Designing a minibinder against a Planobispora family I36 peptidase inhibitor

A tryptophan at the very end of the target's chain marks one side of this site. Beside it run strands carrying a methionine, a glutamate and a tyrosine, followed by a loop with leucine and isoleucine. The target is a family I36 peptidase inhibitor from Planobispora, possibly one domain of it.

Target sequence: MRRFLRRRFLVPLALASMTGALLSAPPAHAARSDCPGNAFCLWVDANYPGRPWSIGGDWDYGTCWNLPPSINNKASSTYNRRARGITLYDGANCTTMIGEIGPQRFYPTLSINDKITSIRFESW

Starting binder: MSEEEIRKFYKEFPEAFEEFAKEKGLEDEVEIDLYKGENPDDPGGAMYKIKNKELAKEFNKFYEEFKKKNFKQ

The two are predicted to dock like this:
Amino acid sequence: MRRFLRRRFLVPLALASMTGALLSAPPAHAARSDCPGNAFCLWVDANYPGRPWSIGGDWDYGTCWNLPPSINNKASSTYNRRARGITLYDGANCTTMIGEIGPQRFYPTLSINDKITSIRFESW
Amino acid sequence: MSEEEIRKFYKEFPEAFEEFAKEKGLEDEVEIDLYKGENPDDPGGAMYKIKNKELAKEFNKFYEEFKKKNFKQ
């Protein structure tokens, strides 16, 4: 008689078909994946909008690179797709260190916003 | 360079940075913002605010010397 008291709620299968509703293009099409492989990338705005400024290639460790006018003192997000670290500077010719970012790391916002002026290629 | 060495650096360096500033009486002139990633054990970056230009110049040398200790070649 009491076998009837088992609650068999036919939970409507919370139908996983909602996973298909995530066809949102903007996040998948967002920004960070626009950074080329093995490049270091900077965006003018936070959260990687649009095409980044990027620098790829092989550089001697310790090489300082002054950012071009298009991104100098304007960067608000970063993605380091390189295998090695990048040190971040305020001022040309790597004069004032303000941070670093390791391999494959990314900053969606920067507390050093609009200050990055030059970078150094690291052996780490 | 091993991930273990990177993790050790980001475990130890924040305190060293704070002491570097405090010993000079400039703790109010500095801030460190550590990379936090999705995993709190995911080291690999920091941002440093140093309002004093001469201190920032001393910081570069301090940072490099501390890194040498943690990234044995």

Every structure and binding effect here comes from a prediction model's assessment of the interface, with nothing measured. The binder pairs its second strand with target residues I98 to G102, while its helices reach M97, E100 and W124. Below, R32 and all residues numbered above 73 are the target's, and the rest are the binder's. Each variant is built on and compared with the reference, the best design so far.

1. The first replacements are Y to D at position 35, M to I at 47 and N to E at 60. Strand residues Y35 and M47 lie against the target's R105 and Y107, and Y107 and L110 to I112, respectively; helical N60 hydrogen-bonds to the T95 and M97 backbone. The variant ranks higher and becomes the reference. D35 keeps Y107 and I47 keeps I112. E60 hydrogen-bonds to Y89 and forms a salt bridge with R120, a plausible source of the gain, though not isolated.

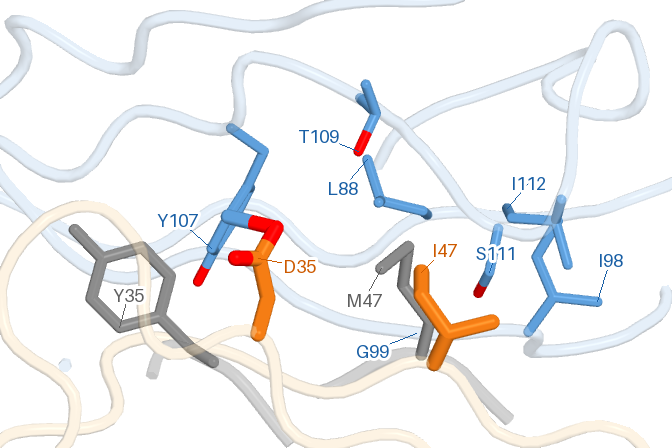
M to I at 47 and Y to D at 35, with old side chains gray, new ones orange and target residues, including Y107 and I112, blue. Throughout, dashed lines are the polar contacts of just the one model drawn; the discussion ignores those that don't recur across predictions.

2. Next come Y to F at position 10, K to F at 49 and F to H at 59. Y10, in the first helix, hydrogen-bonds to E100, strand residue K49 rests on S111 and I112, and F59, in the second helix, touches M97. Affinity is expected to drop sharply. The model cannot place the binder reliably, so contacts offer no explanation.

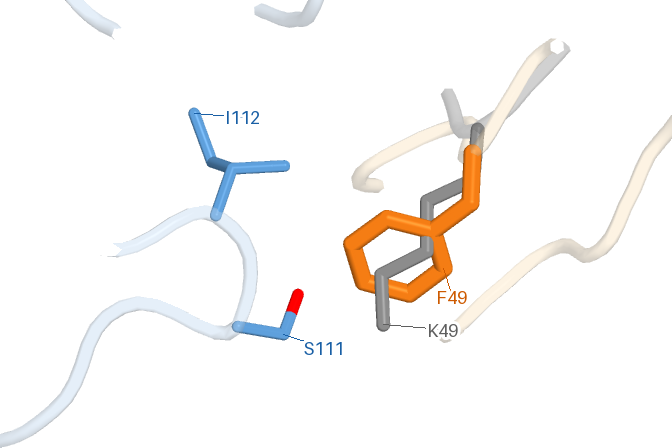
K to F at 49, overlaid on the reference pose near target S111 and I112.

3. K to F at position 49 and F to H at 59 return, now with I to L at 6, a first-helix site without steady target contact. This ranks far lower, again with no dependable placement. Suspicion falls on the shared pair.

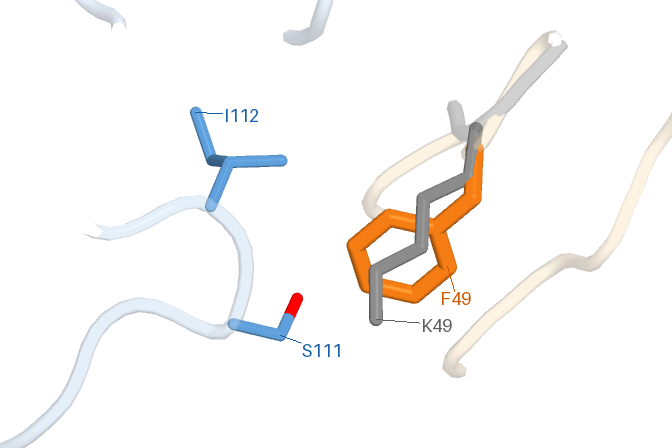
K to F at 49 beside target S111 and I112, superimposed on the reference pose.

4. This variant has E to Y at position 38, I to W at 47 and Y to L at 48. Loop residue E38 pairs with R32 and touches F106, and I47 meets I112. Y48 covers M97 to E100, hydrogen-bonding to the I98 backbone and to E100. A large loss of affinity is predicted, and the binding geometry is uncertain. Tryptophan may crowd the paired strand, while leucine lacks tyrosine's reach and hydroxyl.

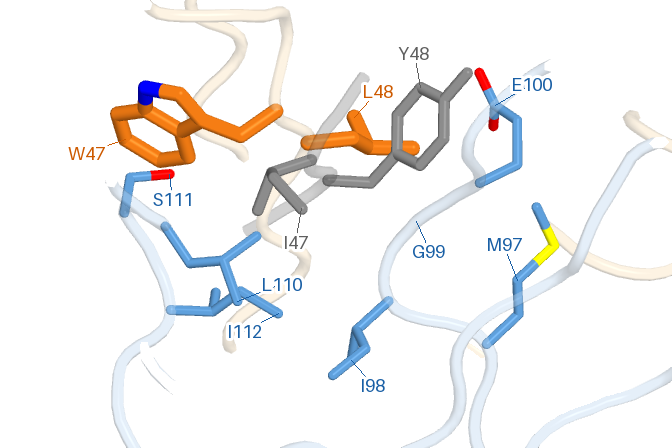
I to W at 47 and Y to L at 48, overlaid on the reference pose by target M97 to E100 and L110 to I112.

5. D to Y at position 35 and I to M at 47 restore the starting residues opposite Y107 and I112, while E to F at 60 replaces the partner of Y89 and R120. The result ranks much lower and has no convincing arrangement. Phenylalanine cannot make the glutamate's polar bonds, but the reversions may also cost something.

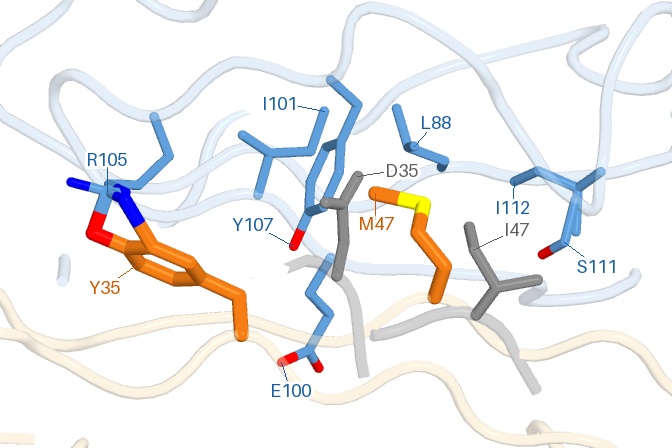
I to M at 47 and D to Y at 35, with target R105, Y107 and I112.

6. Here the replacements are A to L at position 46, Y to S at 63 and K to E at 67. A46 pairs its backbone with E100; in the second helix, Y63 lies on M97 and E100, and K67 grazes W124. They are expected to reduce affinity greatly, and the pose is unresolved. Extra bulk on the strand or another acid near E100 could be responsible.

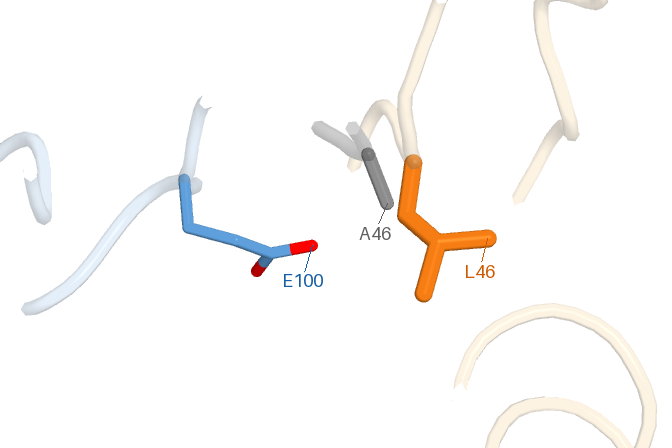
A to L at 46, laid over the reference pose at target E100.

7. Y to F at position 10 and F to H at 59 are combined with Y to N at 63. The old rings touch E100, M97 and both, respectively. This variant is expected to enhance affinity and takes over as the reference. F10 rests on E100 and W124, H59 stays on M97, and N63 hydrogen-bonds to E100. K67 gains a salt bridge to E100, so new polar partners may compensate for the lost Y10 hydroxyl. With F10 and H59 tolerated here, F49 becomes the likelier culprit in variants 2 and 3.

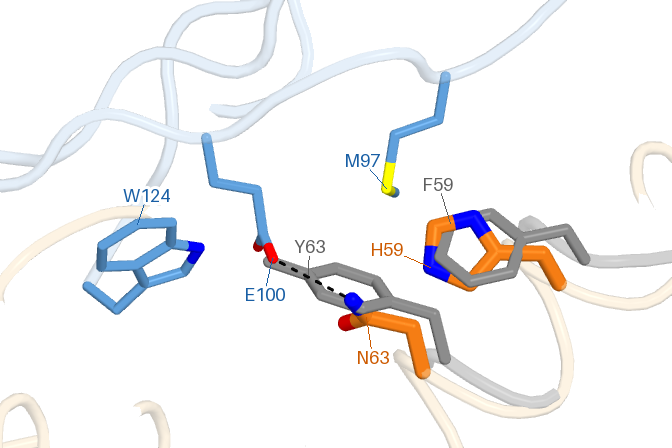
Y to N at 63 and F to H at 59, with target M97, E100 and W124.

8. The next set is F to E at position 10, D to G at 35 and A to L at 56. F10 touches E100 and W124, D35 now pairs with R105 as well as touching Y107, and helical A56 brushes T96. It ranks far below the reference. E10 finds R105 and L56 meets T96, but the binder shifts, losing backbone bonds to E100 and G102. The new salt bridge apparently cannot make up for disrupted strand pairing.

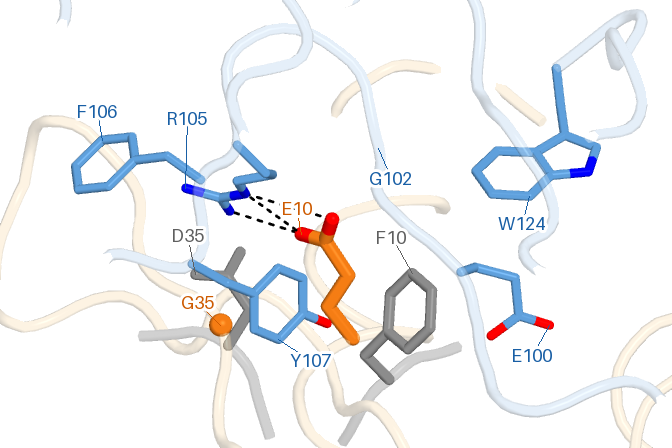
F to E at 10 and D to G at 35, with target E100, R105, Y107 and W124.

9. E to A at position 38 and P to I at 43 alter loop residues next to R32, F106 and R105, and Y to E at 48 replaces the ring spanning M97 to E100. Predicted affinity falls steeply, with no trustworthy pose. A glutamate at 48 would plausibly repel E100 while covering less of the strand.

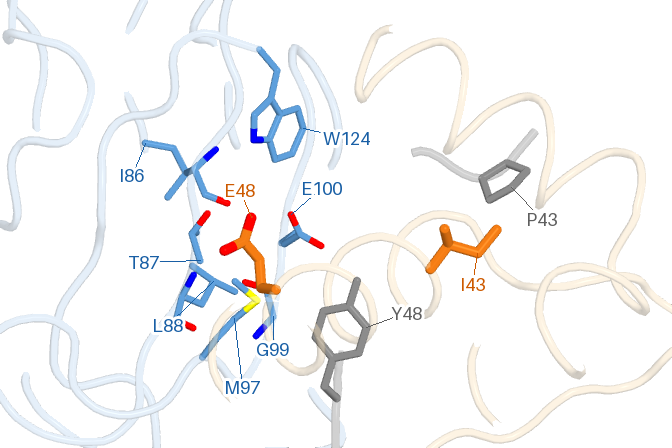
Y to E at 48 and P to I at 43, overlaid on the reference pose with target M97, G99 and E100.

10. This variant carries E to Q at position 38, Y to R at 48 and E to K at 60, changing the partners of R32, of M97 to E100, and of Y89 and R120. It ranks much lower. In a shifted pose, R48 forms a salt bridge with E100 but leaves M97, Q38 loses R32, and K60 only skims M97. Matching the charge of E100 seems insufficient when packing and the R120 pairing are lost.

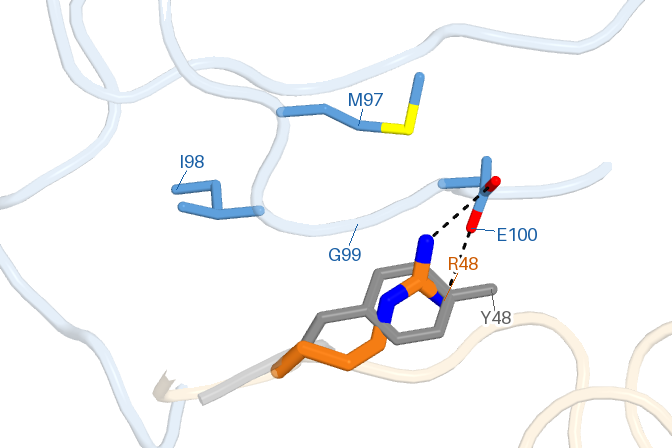
Y to R at 48, facing target M97 to E100.

11. I to L at position 6 accompanies Y to F at 48 and E to V at 60. I6 now touches P103 and W124, Y48 hydrogen-bonds to E100, and E60 engages Y89 and R120. The combination is expected to reduce affinity severely, and no reliable complex emerges. F48 and V60 both remove polar bonding groups, so either could be costly.

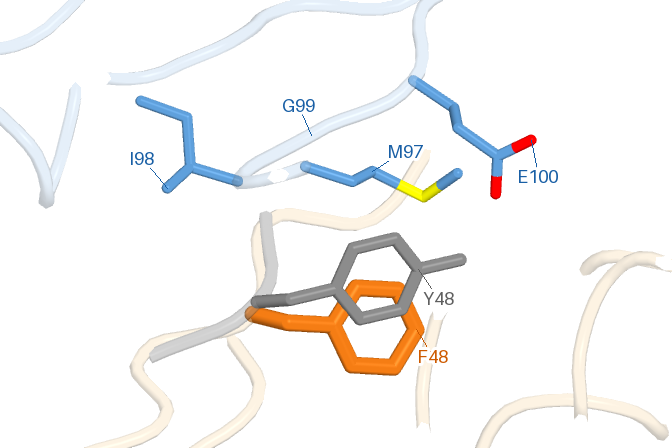
Y to F at 48, superimposed on the reference pose along target M97 to E100.

12. I to L at position 6 appears with E to K at 15 and E to D at 38. I6 touches P103 and W124, helical E15 has no steady target contact, and E38 meets R32 and F106. The variant ranks higher, making it the new reference. L6 keeps W124, K15 stays clear of the target, and D38 gives up R32. Hydrogen bonds involving backbone atoms appear between Y107 and D33, D35 and G45. Better seating of the strands may explain the gain, but no single replacement can be credited.

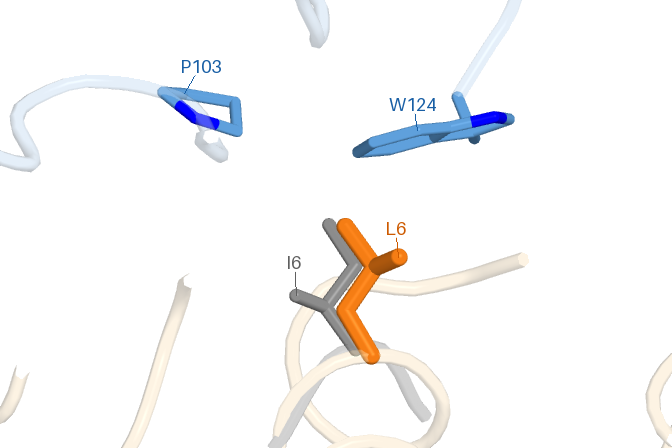
I to L at 6, near target P103 and W124.

13. The replacements are D to V at position 35, I to N at 47 and N to K at 63. D35 touches R105 and Y107, I47 nestles against Y107, L110 and I112, and N63 hydrogen-bonds to E100. Much weaker binding is predicted, without a settled pose. Polar asparagine probably suits the hydrophobic patch poorly, and valine removes an acid near R105.

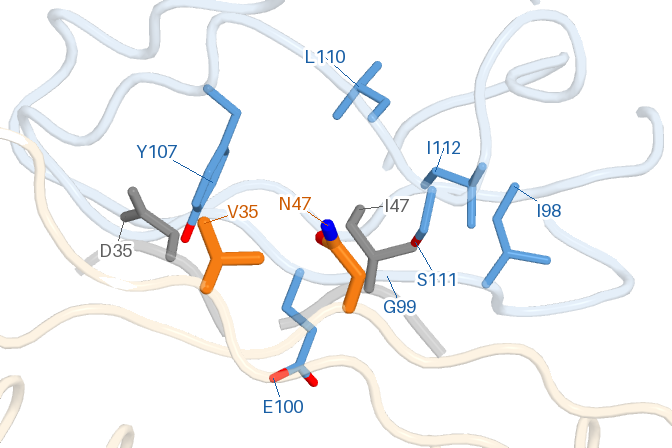
I to N at 47 and D to V at 35, with target Y107, L110 and I112.

14. R to K at position 7, F to D at 10 and D to N at 35 follow. Helical R7 grazes R105, F10 lies on E100, and D35 meets R105 and Y107. This ranks far lower. K7 and D10 make no steady contact, N35 keeps only its packing on Y107, and hydrogen bonds from D33, D42 and I47 disappear. As in variant 8, an acid at 10 may be unwelcome beside E100.

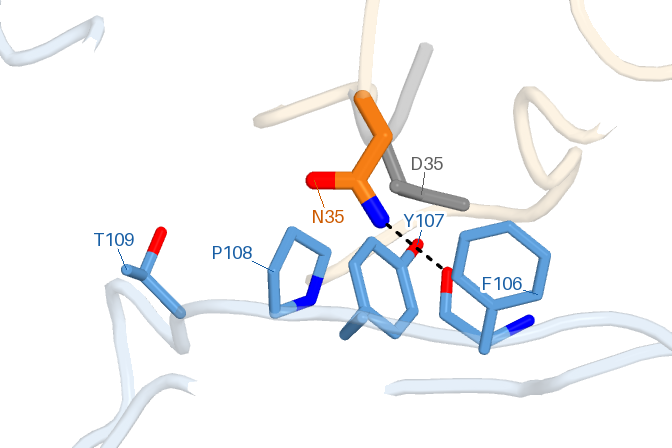
D to N at 35 near target F106 and Y107, with the reference binder laid onto the new pose.

15. Three strand replacements come together: D to T at position 33, G to I at 44 and Y to I at 48. D33 hydrogen-bonds to Y107 and S111, G44 pairs with G102, and Y48 covers M97 to E100. Expected affinity is greatly reduced, and the placement is unclear. Isoleucine may not fit where glycine faces glycine, and at 48 it cannot reproduce the ring's contacts.

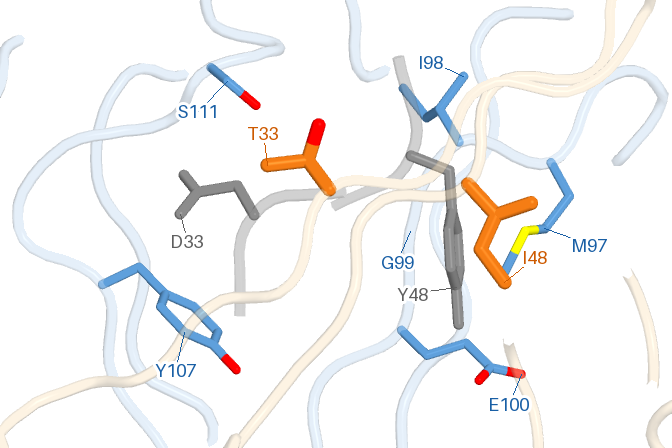
Y to I at 48 and D to T at 33, with target M97 to E100, Y107 and S111.

16. L to F at position 34 joins D to N at 35 and E to D at 60. Strand residue L34 brushes Y107, D35 contacts R105 and Y107, and E60 reaches Y89 and R120. The variant ranks a long way lower. F34 and N35 lack steady contacts, and D60 bonds only to the M97 backbone, presumably too short for R120. The hydrogen bonds lost in variant 14 vanish again, which implicates the shared N35.

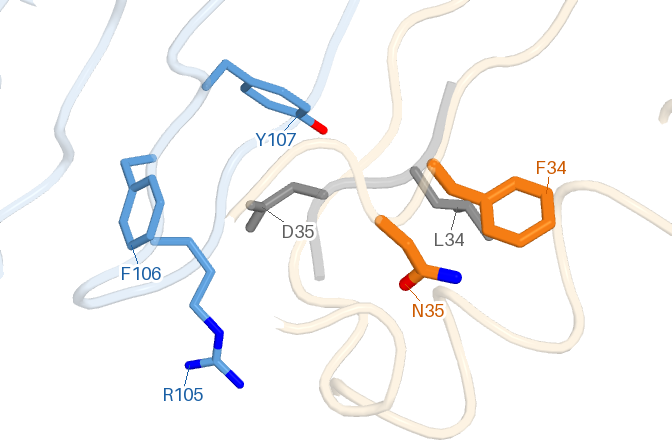
D to N at 35 and L to F at 34, by target R105, F106 and Y107.

17. This variant makes F to I at position 10, G to Y at 45 and N to R at 63. F10 and N63 both contact E100, and strand residue G45 hydrogen-bonds through its backbone to Y107. A major reduction in affinity is expected, with no credible pose. A tyrosine in place of glycine could obstruct the close approach to Y107.

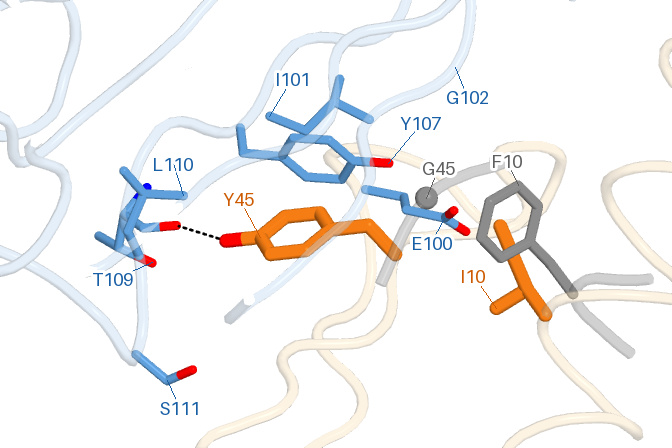
G to Y at 45 and F to I at 10, with target E100, G102 and Y107.

18. L to M at position 6, R to K at 7 and L to Y at 34 alter a residue resting on W124 and light contacts with R105 and Y107. The design ranks far lower and cannot be placed with confidence. These modest contacts do not explain so large a drop.

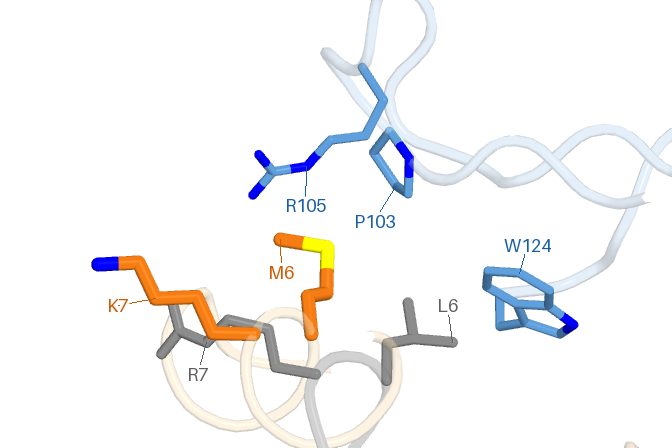
L to M at 6 and R to K at 7, near target P103, R105 and W124.

The best design is variant 12, which also carries the replacements of variants 1 and 7. It ranks far higher than the start, and its predicted interface is confident.

Final binder: MSEEELRKFFKEFPKAFEEFAKEKGLEDEVEIDLDKGDNPDDPGGAIYKIKNKELAKEHEKFNEEFKKKNFKQ

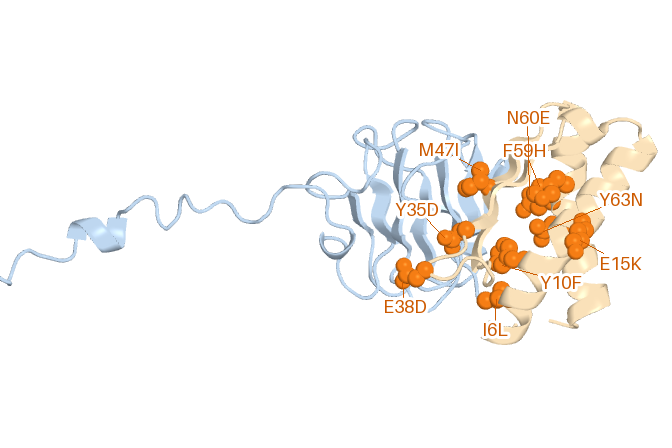
The final complex, with the target pale blue, the binder pale orange and side chains that differ from the start as orange spheres.

The predictions favor a binder strand paired with the target's I98, E100 and G102, with small residues at 44 to 46, isoleucine at 47 against Y107, L110 and I112, and lysine at 49. Tyrosine at 48 combines broad packing with a hydrogen bond to E100, and every variant replacing it ranks far lower. Around that strand, they favor aspartates at 33, 35 and 42 for S111, Y107 and R105, and a glutamate at 60 long enough to reach Y89 and R120. Target E100 is well served by F10, N63 and K67, M97 by H59, and W124 by L6.

They disfavor added bulk at 44 to 47, phenylalanine at 49, acids at 10 or 48, and giving up D35 or E60. Since replacements always come in groups, these preferences for individual positions remain inferences.